Tuning a nanobody against ApaG

The starting design is a 115-residue nanobody that sits across strands and neighbouring loops of ApaG, a Co2+/Mg2+ efflux protein from Alteromonadaceae. Every structure and verdict here comes from computation, with no measured affinities behind it.

Target: MTLADDIKISVVTQLLENQSVPAENRYAFAYTIHMRNLSHYTVQLRNRYWQITNGNNKTHEVSGAGVVGEEPILEPNGEYTYTSGAVLDTPVGSMQGHFEFEDPTGNMFLVPVPIFSFIKANSVN

Starting nanobody: QVQLQESGGGLVQAGGSLRLSCAVSGITDDNYEAYWYRQAPGKQRELVAIIMPKDITFYADSAKGRFTISRDNTKNTVYLQMDNLKPEDTAVYYCNADDGSDYYWGQGTQVTVSS

In silico complex, binder last:
Amino acid sequence: MTLADDIKISVVTQLLENQSVPAENRYAFAYTIHMRNLSHYTVQLRNRYWQITNGNNKTHEVSGAGVVGEEPILEPNGEYTYTSGAVLDTPVGSMQGHFEFEDPTGNMFLVPVPIFSFIKANSVN
Amino acid sequence: QVQLQESGGGLVQAGGSLRLSCAVSGITDDNYEAYWYRQAPGKQRELVAIIMPKDITFYADSAKGRFTISRDNTKNTVYLQMDNLKPEDTAVYYCNADDGSDYYWGQGTQVTVSS
Repeated sequence: MTLADDIKISVVTQLLENQSVPAENRYAFAYTIHMRNLSHYTVQLRNRYWQITNGNNKTHEVSGAGVVGEEPILEPNGEYTYTSGAVLDTPVGSMQGHFEFEDPTGNMFLVPVPIFSFIKANSVN
Repeated sequence: QVQLQESGGGLVQAGGSLRLSCAVSGITDDNYEAYWYRQAPGKQRELVAIIMPKDITFYADSAKGRFTISRDNTKNTVYLQMDNLKPEDTAVYYCNADDGSDYYWGQGTQVTVSS
């Protein structure tokens, strides 16, 4: 078992309909990421990396420090949740990547985020 | 050199309004994400609002319907309009900008809402 296996990531997405302009091929999505540290070690999120792919299989990358301007510290059993957004030129797409965390000894490790989808939903709520 | 300077805080009675400003220098276009955070005494800093490129916005539940984030590209300034203020909104409000690689904090502006 690696330390990365004990960092649990889940993602929920939502179309921001009132901020999307389909006539201009602009689709705004929110994504909310939940993190839980099931390990016995305190860890700190240091970097994020994303591949964002639209419905035409065009991908761009994001790589930067922290998330939403922060580098959160997760204590054992600690949780962190944040919301951010992506703008796509198609009504569907996907996102995947990883977070880079630092352990108590200063060693860096990657926590993968499995691919998740953005879908324009016209379903009844 | 990226610098963020907040202004517009102060003392206001419950139910009142304030408009916070964050002057951004060192980032020369609107291709950055900006955030408003707040931190009440003895509490952790919490996100209040996000404005992304193309002026896409998102709000924390505590801010929805009462606060509005906006941007004036000609002044390179990010605003937070706060309406129907409550005593629990008392906090230091911080501006933060993320240019895609790094993020930057302002020094904060105090908002105090009296009952």

Residues are numbered sequentially, without an antibody numbering scheme. In CDR2, M52 rests on target G85, I56 on target Q19 and A28, and F58 on target A30 and T83, while the T57 backbone hydrogen-bonds to target Q19. Y35 in CDR1, Y37 in the framework, and N96 and Y103 in CDR3 meet the target loop around V68 and G69. Nearby, the nanobody's D98 forms a salt bridge with target R48. Each design is made from, and compared with, the best so far, called the parent sequence.

M52S, in CDR2, makes predicted affinity fall sharply. Methionine lies against target G85, whereas serine finds no lasting contact, and new hydrogen bonds elsewhere do not compensate. Glycine leaves a strand's backbone exposed, so a long nonpolar side chain probably makes a useful cover.

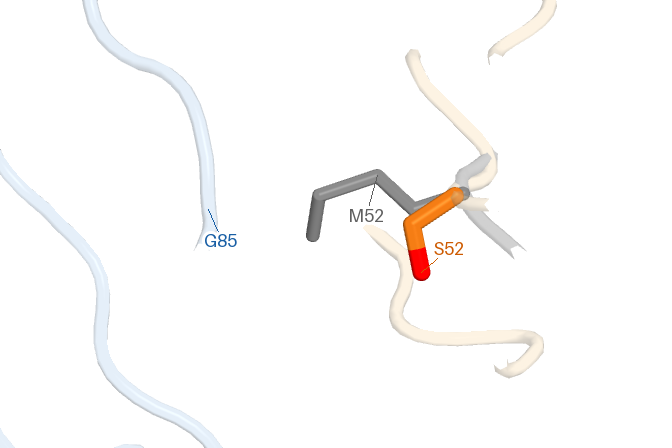
M52S beside target G85, with the old side chain gray, the new one orange and the target blue. Only one of the repeated predictions is pictured each time, with dashes for its possible hydrogen bonds; the text counts only contacts that most of the models share.

Y35L with D98Y is inferior by the score. Leucine still touches target V68, and the tyrosine in CDR3 trades the salt bridge for a hydrogen bond to target R48 and contacts along target A65 to G69. Its neighbours S101 and Y103 lose their hold on target A65, so the new ring may displace useful interactions.

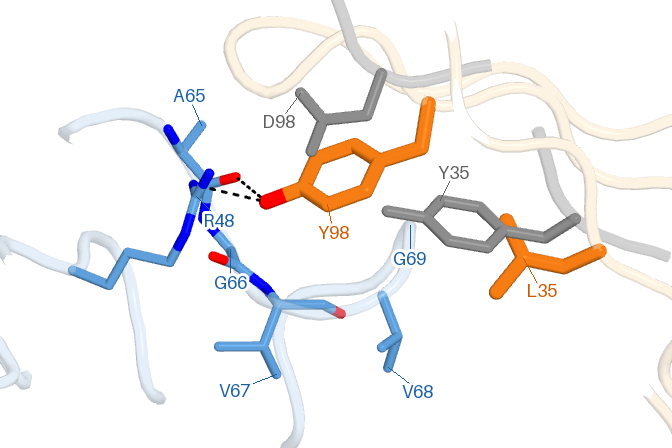
D98Y and Y35L with target R48 and A65 to G69.

Two CDR2 substitutions, I50L and I56L, leave the nanobody much less likely to bind, by the model. L56 keeps target Q19 and A28, and L50 settles against target S84. However, the nanobody's Y37 and N96 lose their hydrogen bonds to the backbone of target V68 and G69, suggesting that even a change in branching can shift the fit.

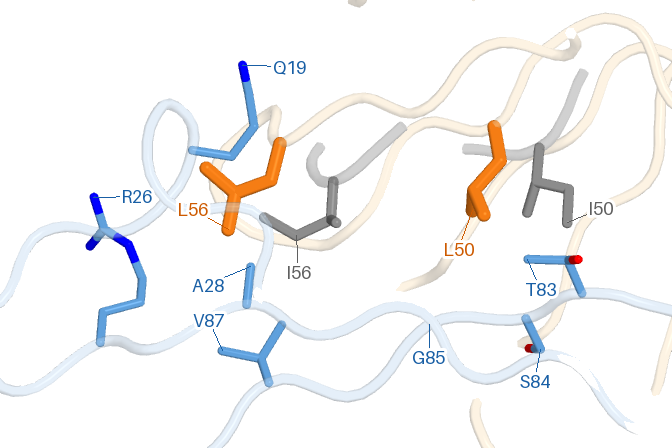
I56L and I50L with target Q19, A28, T83 and S84.

Predicted affinity drops steeply with N96D and G100A in CDR3. N96 hydrogen-bonds to the backbone of target G69; aspartate, which lacks the amide donor, loses that bond. Position 100 only skims the target as either glycine or alanine, though the added methyl could constrain the loop. Either substitution may be responsible.

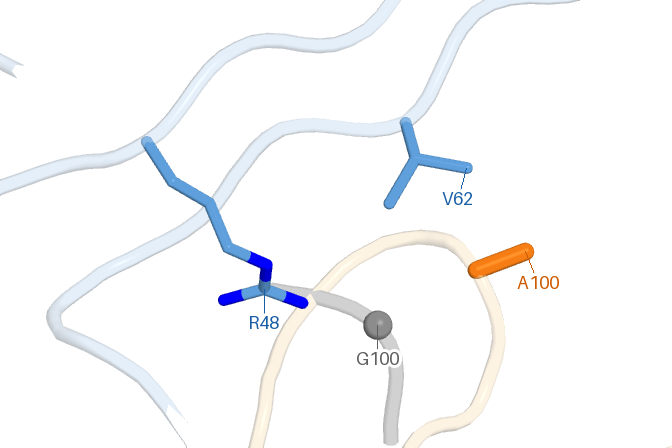
G100A near target R48 and V62.

I50F with I56V is about level by the score, so the parent sequence stays. Phenylalanine spreads over target T83, S84 and G85, where isoleucine only grazed T83, and valine meets target Q19, A28 and V87. These gains may be offset by lost contacts with target G69 and E70.

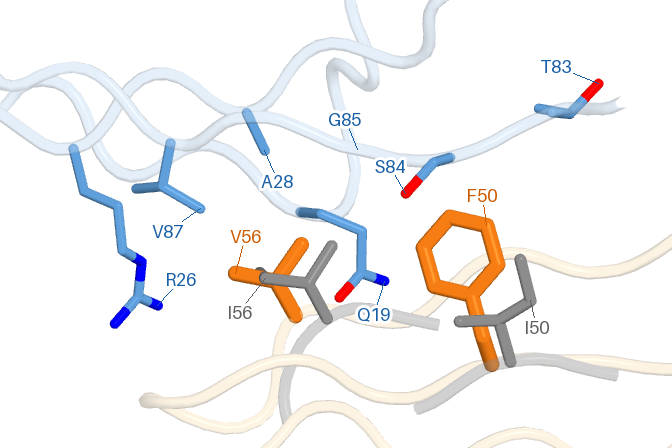
I56V and I50F with target Q19, A28, T83 to G85 and V87.

With E33Y in CDR1, predicted affinity rises, and this design becomes the parent sequence. Glutamate hardly reaches target S84, but tyrosine lies on target G85 and hydrogen-bonds to its backbone. A flat ring with a polar tip seems well suited to this exposed strand. The nanobody's Y35 also gains a hydrogen bond to target S84, and its L47 and I50 close on target T83, while Y37 and N96 give up their bonds to the target's V68 loop.

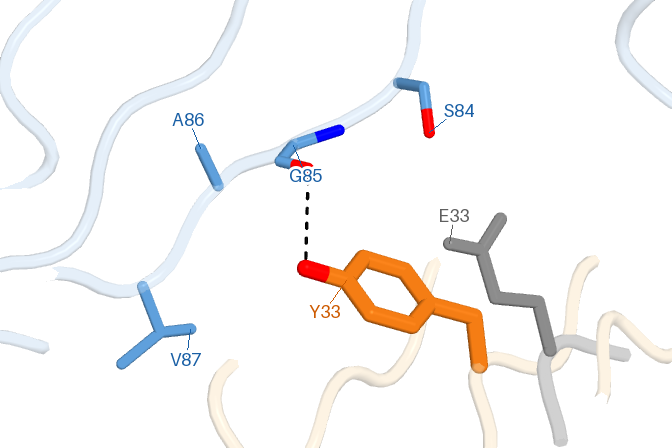
E33Y beside target S84 to V87.

Y35N plus T57I is less likely to bind, by the model. Asparagine loses both of tyrosine's partners, target V68 and S84. In CDR2, isoleucine preserves the backbone hydrogen bond to target Q19 but has no hydroxyl for the side-chain bond that threonine makes. Both losses could contribute.

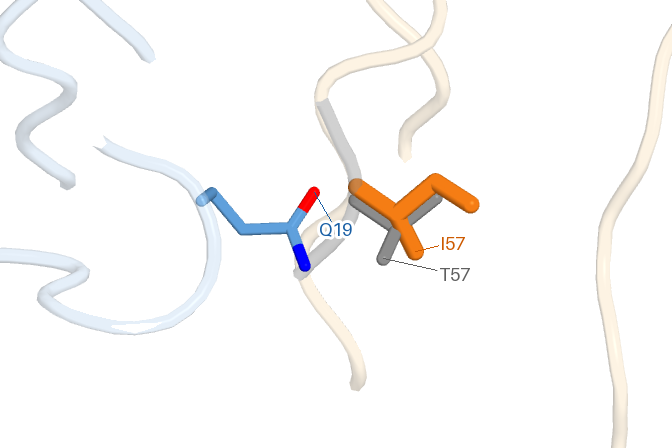
T57I next to target Q19.

Combining Y35R and F58N gives a far inferior design by the score. It removes one aromatic ring from target V68 and S84 and another from target L16, A30 and T83. The model cannot place this nanobody reliably, so what the new polar side chains do is unknown.

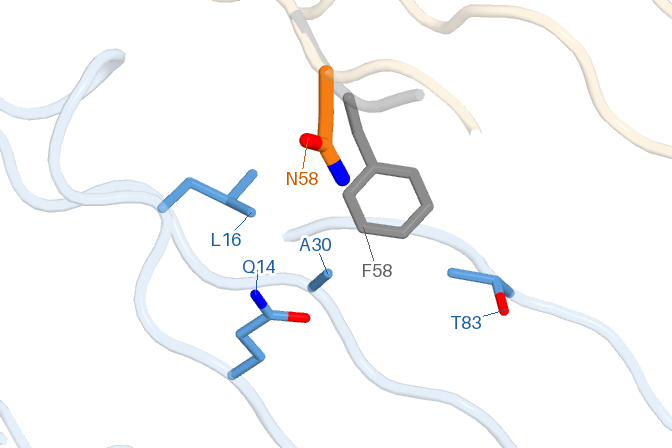
F58N with target Q14, L16, A30 and T83.

Y35V alone sends predicted affinity far down. Valine holds neither target V68 nor S84, and the nanobody's Y33, L47 and I50 lose their packing on target G85 and T83, although some starting contacts return. Tyrosine's reach and hydroxyl apparently help it span the target's loop and strand.

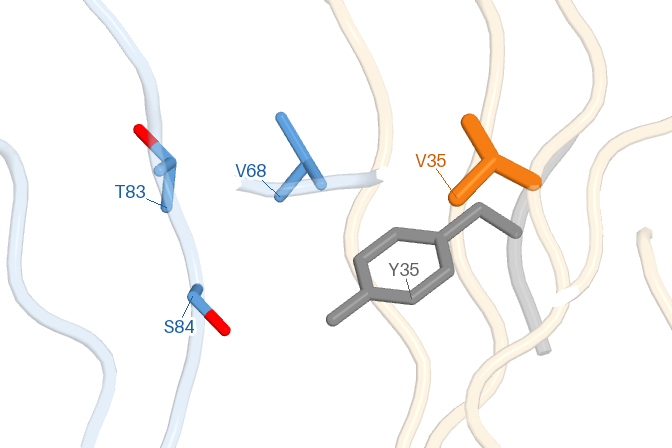
Y35V with target V68, T83 and S84.

G100T, in CDR3, is inferior to the parent sequence by the score. Like glycine, threonine only brushes the surface around target R48 and V62. Neighbouring CDR3 contacts rearrange, while CDR2 loses packing on target T83 and V87. Glycine may allow a loop shape that suits the rest of the interface.

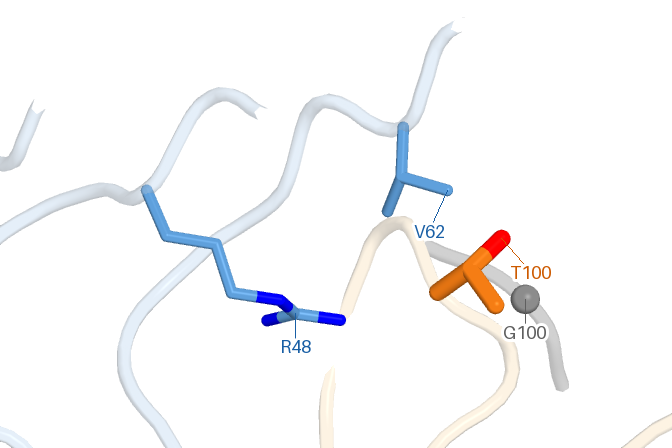
G100T near target R48 and V62.

I56N together with D98N leaves predicted affinity essentially unchanged, and neither is kept. N56 retains isoleucine's contacts with target Q19, R26, A28 and V87 and adds a hydrogen bond to R26, so this site appears to tolerate a polar residue. Position 98 is only marginally in touch with target R48, with or without its charge.

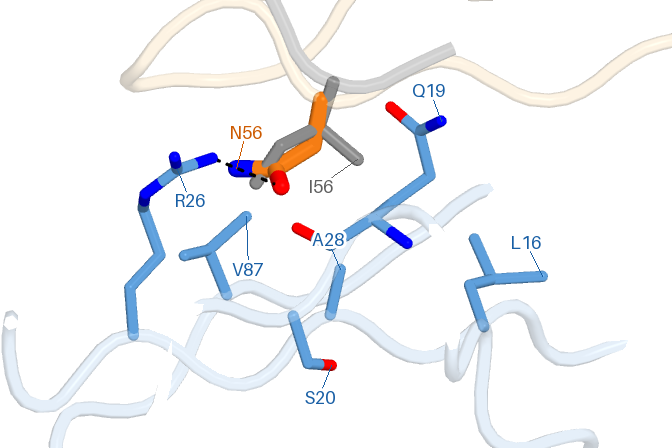
I56N among target Q19, R26, A28 and V87.

K54Y and F58Y make the nanobody more likely to bind, by the model, and both join the parent sequence. Lysine at 54 lies against target R26, pairing like charges; tyrosine keeps that contact without the charge and also reaches target V87. Y58 covers target L16, A30 and T83 just as phenylalanine does. The visible gain is at 54, but the pair shares the credit.

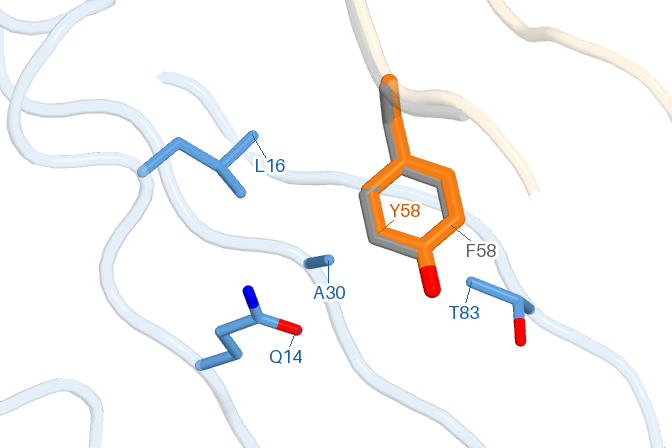
F58Y with target Q14, L16, A30 and T83.

D102N makes no real difference by the score and is not carried forward. Neither aspartate nor asparagine at this CDR3 position engages the target consistently, which may be why the charge matters little. The nanobody's Y58 slips off target L16 at no evident cost.

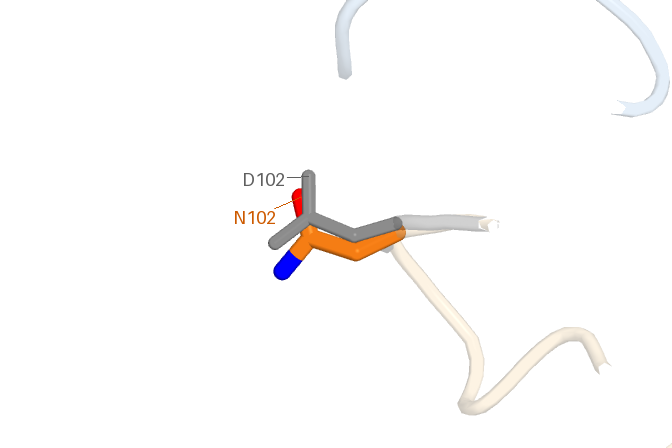
D102N, with no target residue close enough to draw.

Predicted affinity falls a long way with I50D and Y58D. In the parent sequence, I50 covers target T83 and S84, and Y58 covers target L16, A30 and T83. No dependable arrangement emerges for the new complex, but burying two negative charges against this uncharged patch would plausibly be costly.

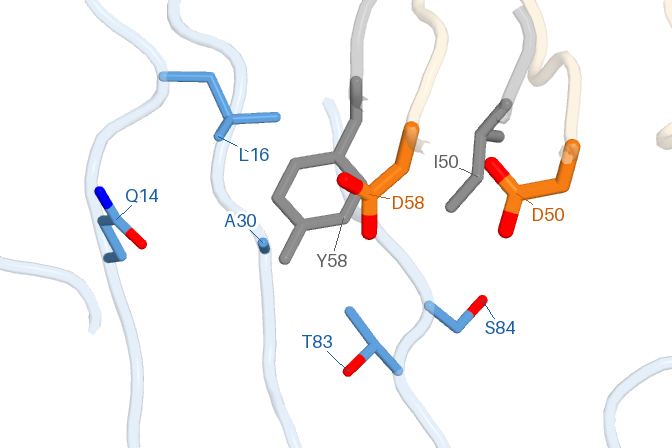
Y58D and I50D with target L16, A30, T83 and S84.

The CDR3 pair N96K and Y103N is markedly inferior by the score. Lysine gains packing and a hydrogen bond to the backbone at target V68. Asparagine, however, loses tyrosine's own bond to that backbone and its contacts with target R48 and V67. The nanobody's Y33 also loses its bond to target G85, so the disturbance extends beyond CDR3.

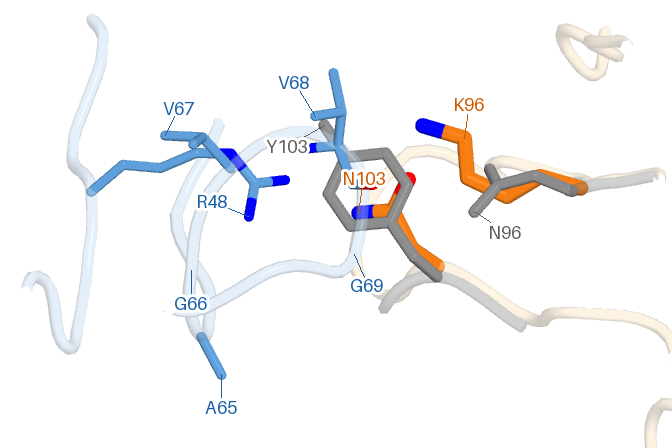
Y103N and N96K with target R48 and A65 to G69.

A design carrying Y33W and N96G is far less likely to bind, by the model. Tryptophan covers more of the target strand, G85 through V87, but loses tyrosine's hydrogen bond, and glycine gives up a faint contact with target V68 and G69. The nanobody's Y103 and W105 lose their bonds to that loop too. Broader coverage and new framework contacts seem a poor exchange.

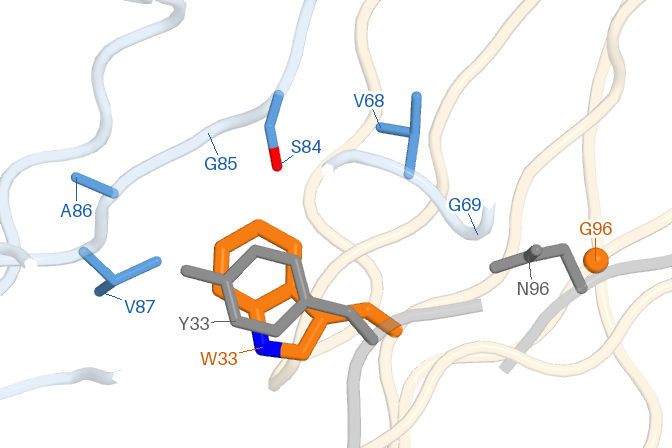
Y33W and N96G with target V68, G69 and S84 to V87.

N96T by itself lowers predicted affinity. Asparagine only just reaches target V68 and G69, threonine makes no stable contact, and framework R45 gains a salt bridge to target E70. These contacts do not readily explain the decline.

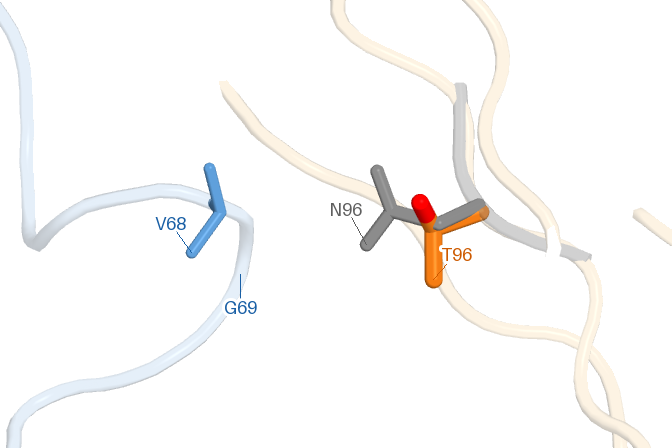
N96T near target V68 and G69.

I56V with D98Q is superior by the score and becomes the parent sequence. The smaller valine keeps target Q19, A28 and V87 while letting go of R26, and glutamine lightly touches target R48 where aspartate had no lasting contact. Such small changes offer no clear explanation, and neither substitution is tested alone.

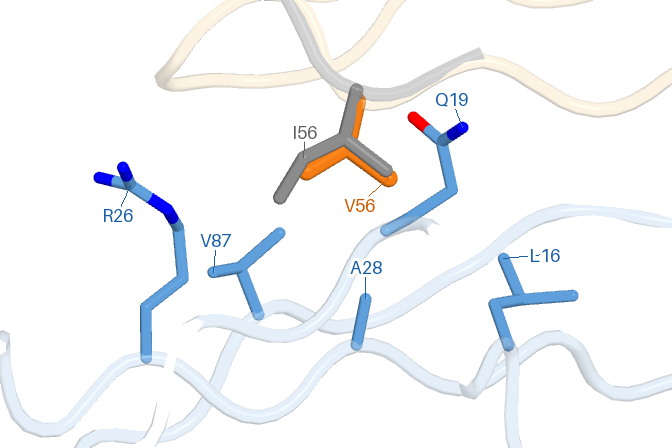
I56V among target Q19, R26, A28 and V87.

With D55T and T57H in CDR2, predicted affinity falls. Position 55 stays at the fringe of target Q19, while histidine keeps threonine's hydrogen bonds to that residue and adds packing. The nanobody's M52 and Y58 lose target V87 and L16 respectively, perhaps because the bulkier ring nudges CDR2 aside.

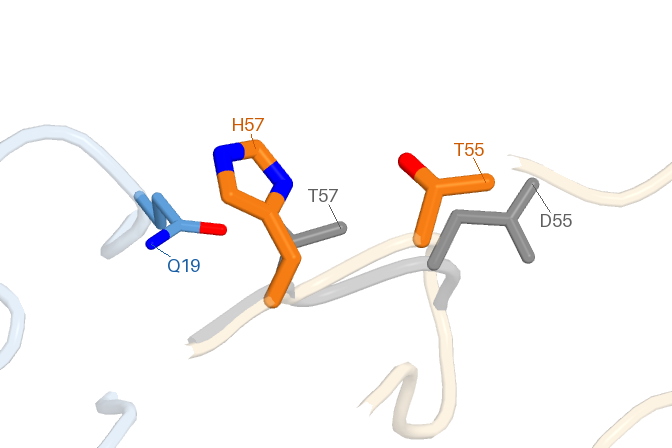
T57H and D55T beside target Q19.

The best design overall carries E33Y, K54Y, I56V, F58Y and D98Q. It is far superior to the start by the score, and its interface is predicted with confidence.

Final nanobody: QVQLQESGGGLVQAGGSLRLSCAVSGITDDNYYAYWYRQAPGKQRELVAIIMPYDVTYYADSAKGRFTISRDNTKNTVYLQMDNLKPEDTAVYYCNAQDGSDYYWGQGTQVTVSS

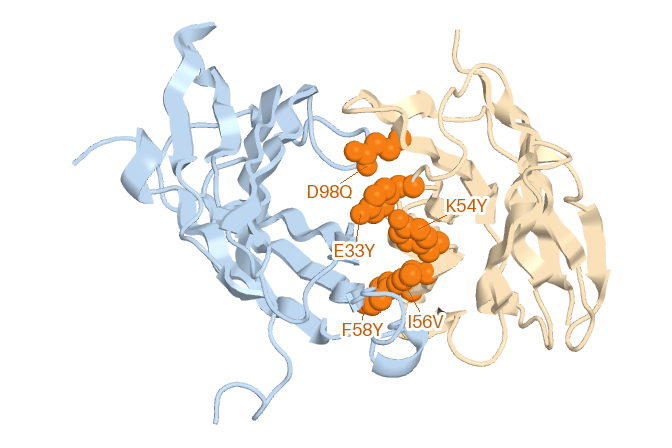
The final complex, with ApaG pale blue, the nanobody pale orange and the substituted side chains as orange spheres.

The predictions favor a binder that covers ApaG's T83 to V87 strand with aromatic and nonpolar side chains. The clearest evidence is for tyrosine at 33, bonded to the backbone of target G85, tyrosine at 35, spanning target S84 and V68, and methionine at 52. Around them, L47 and I50 cover target T83, Y54 meets target R26 and V87, and an aromatic ring at 58 lies over target A30. At one edge, a compact residue at 56 and threonine at 57 hold target Q19; at the other, Y103 and W105 bond to the backbone of target V68 and G69.

The predictions also favor keeping the nanobody's N96 and G100, despite their sparse contacts, and do not require an acid at 98. They argue against shortening 35 or 52 and, from paired substitutions only, against putting acids at 50 and 58 or replacing the rings at 58 and 103 with small polar side chains. Extra contacts at one position tend not to help when they come at the expense of established ones elsewhere.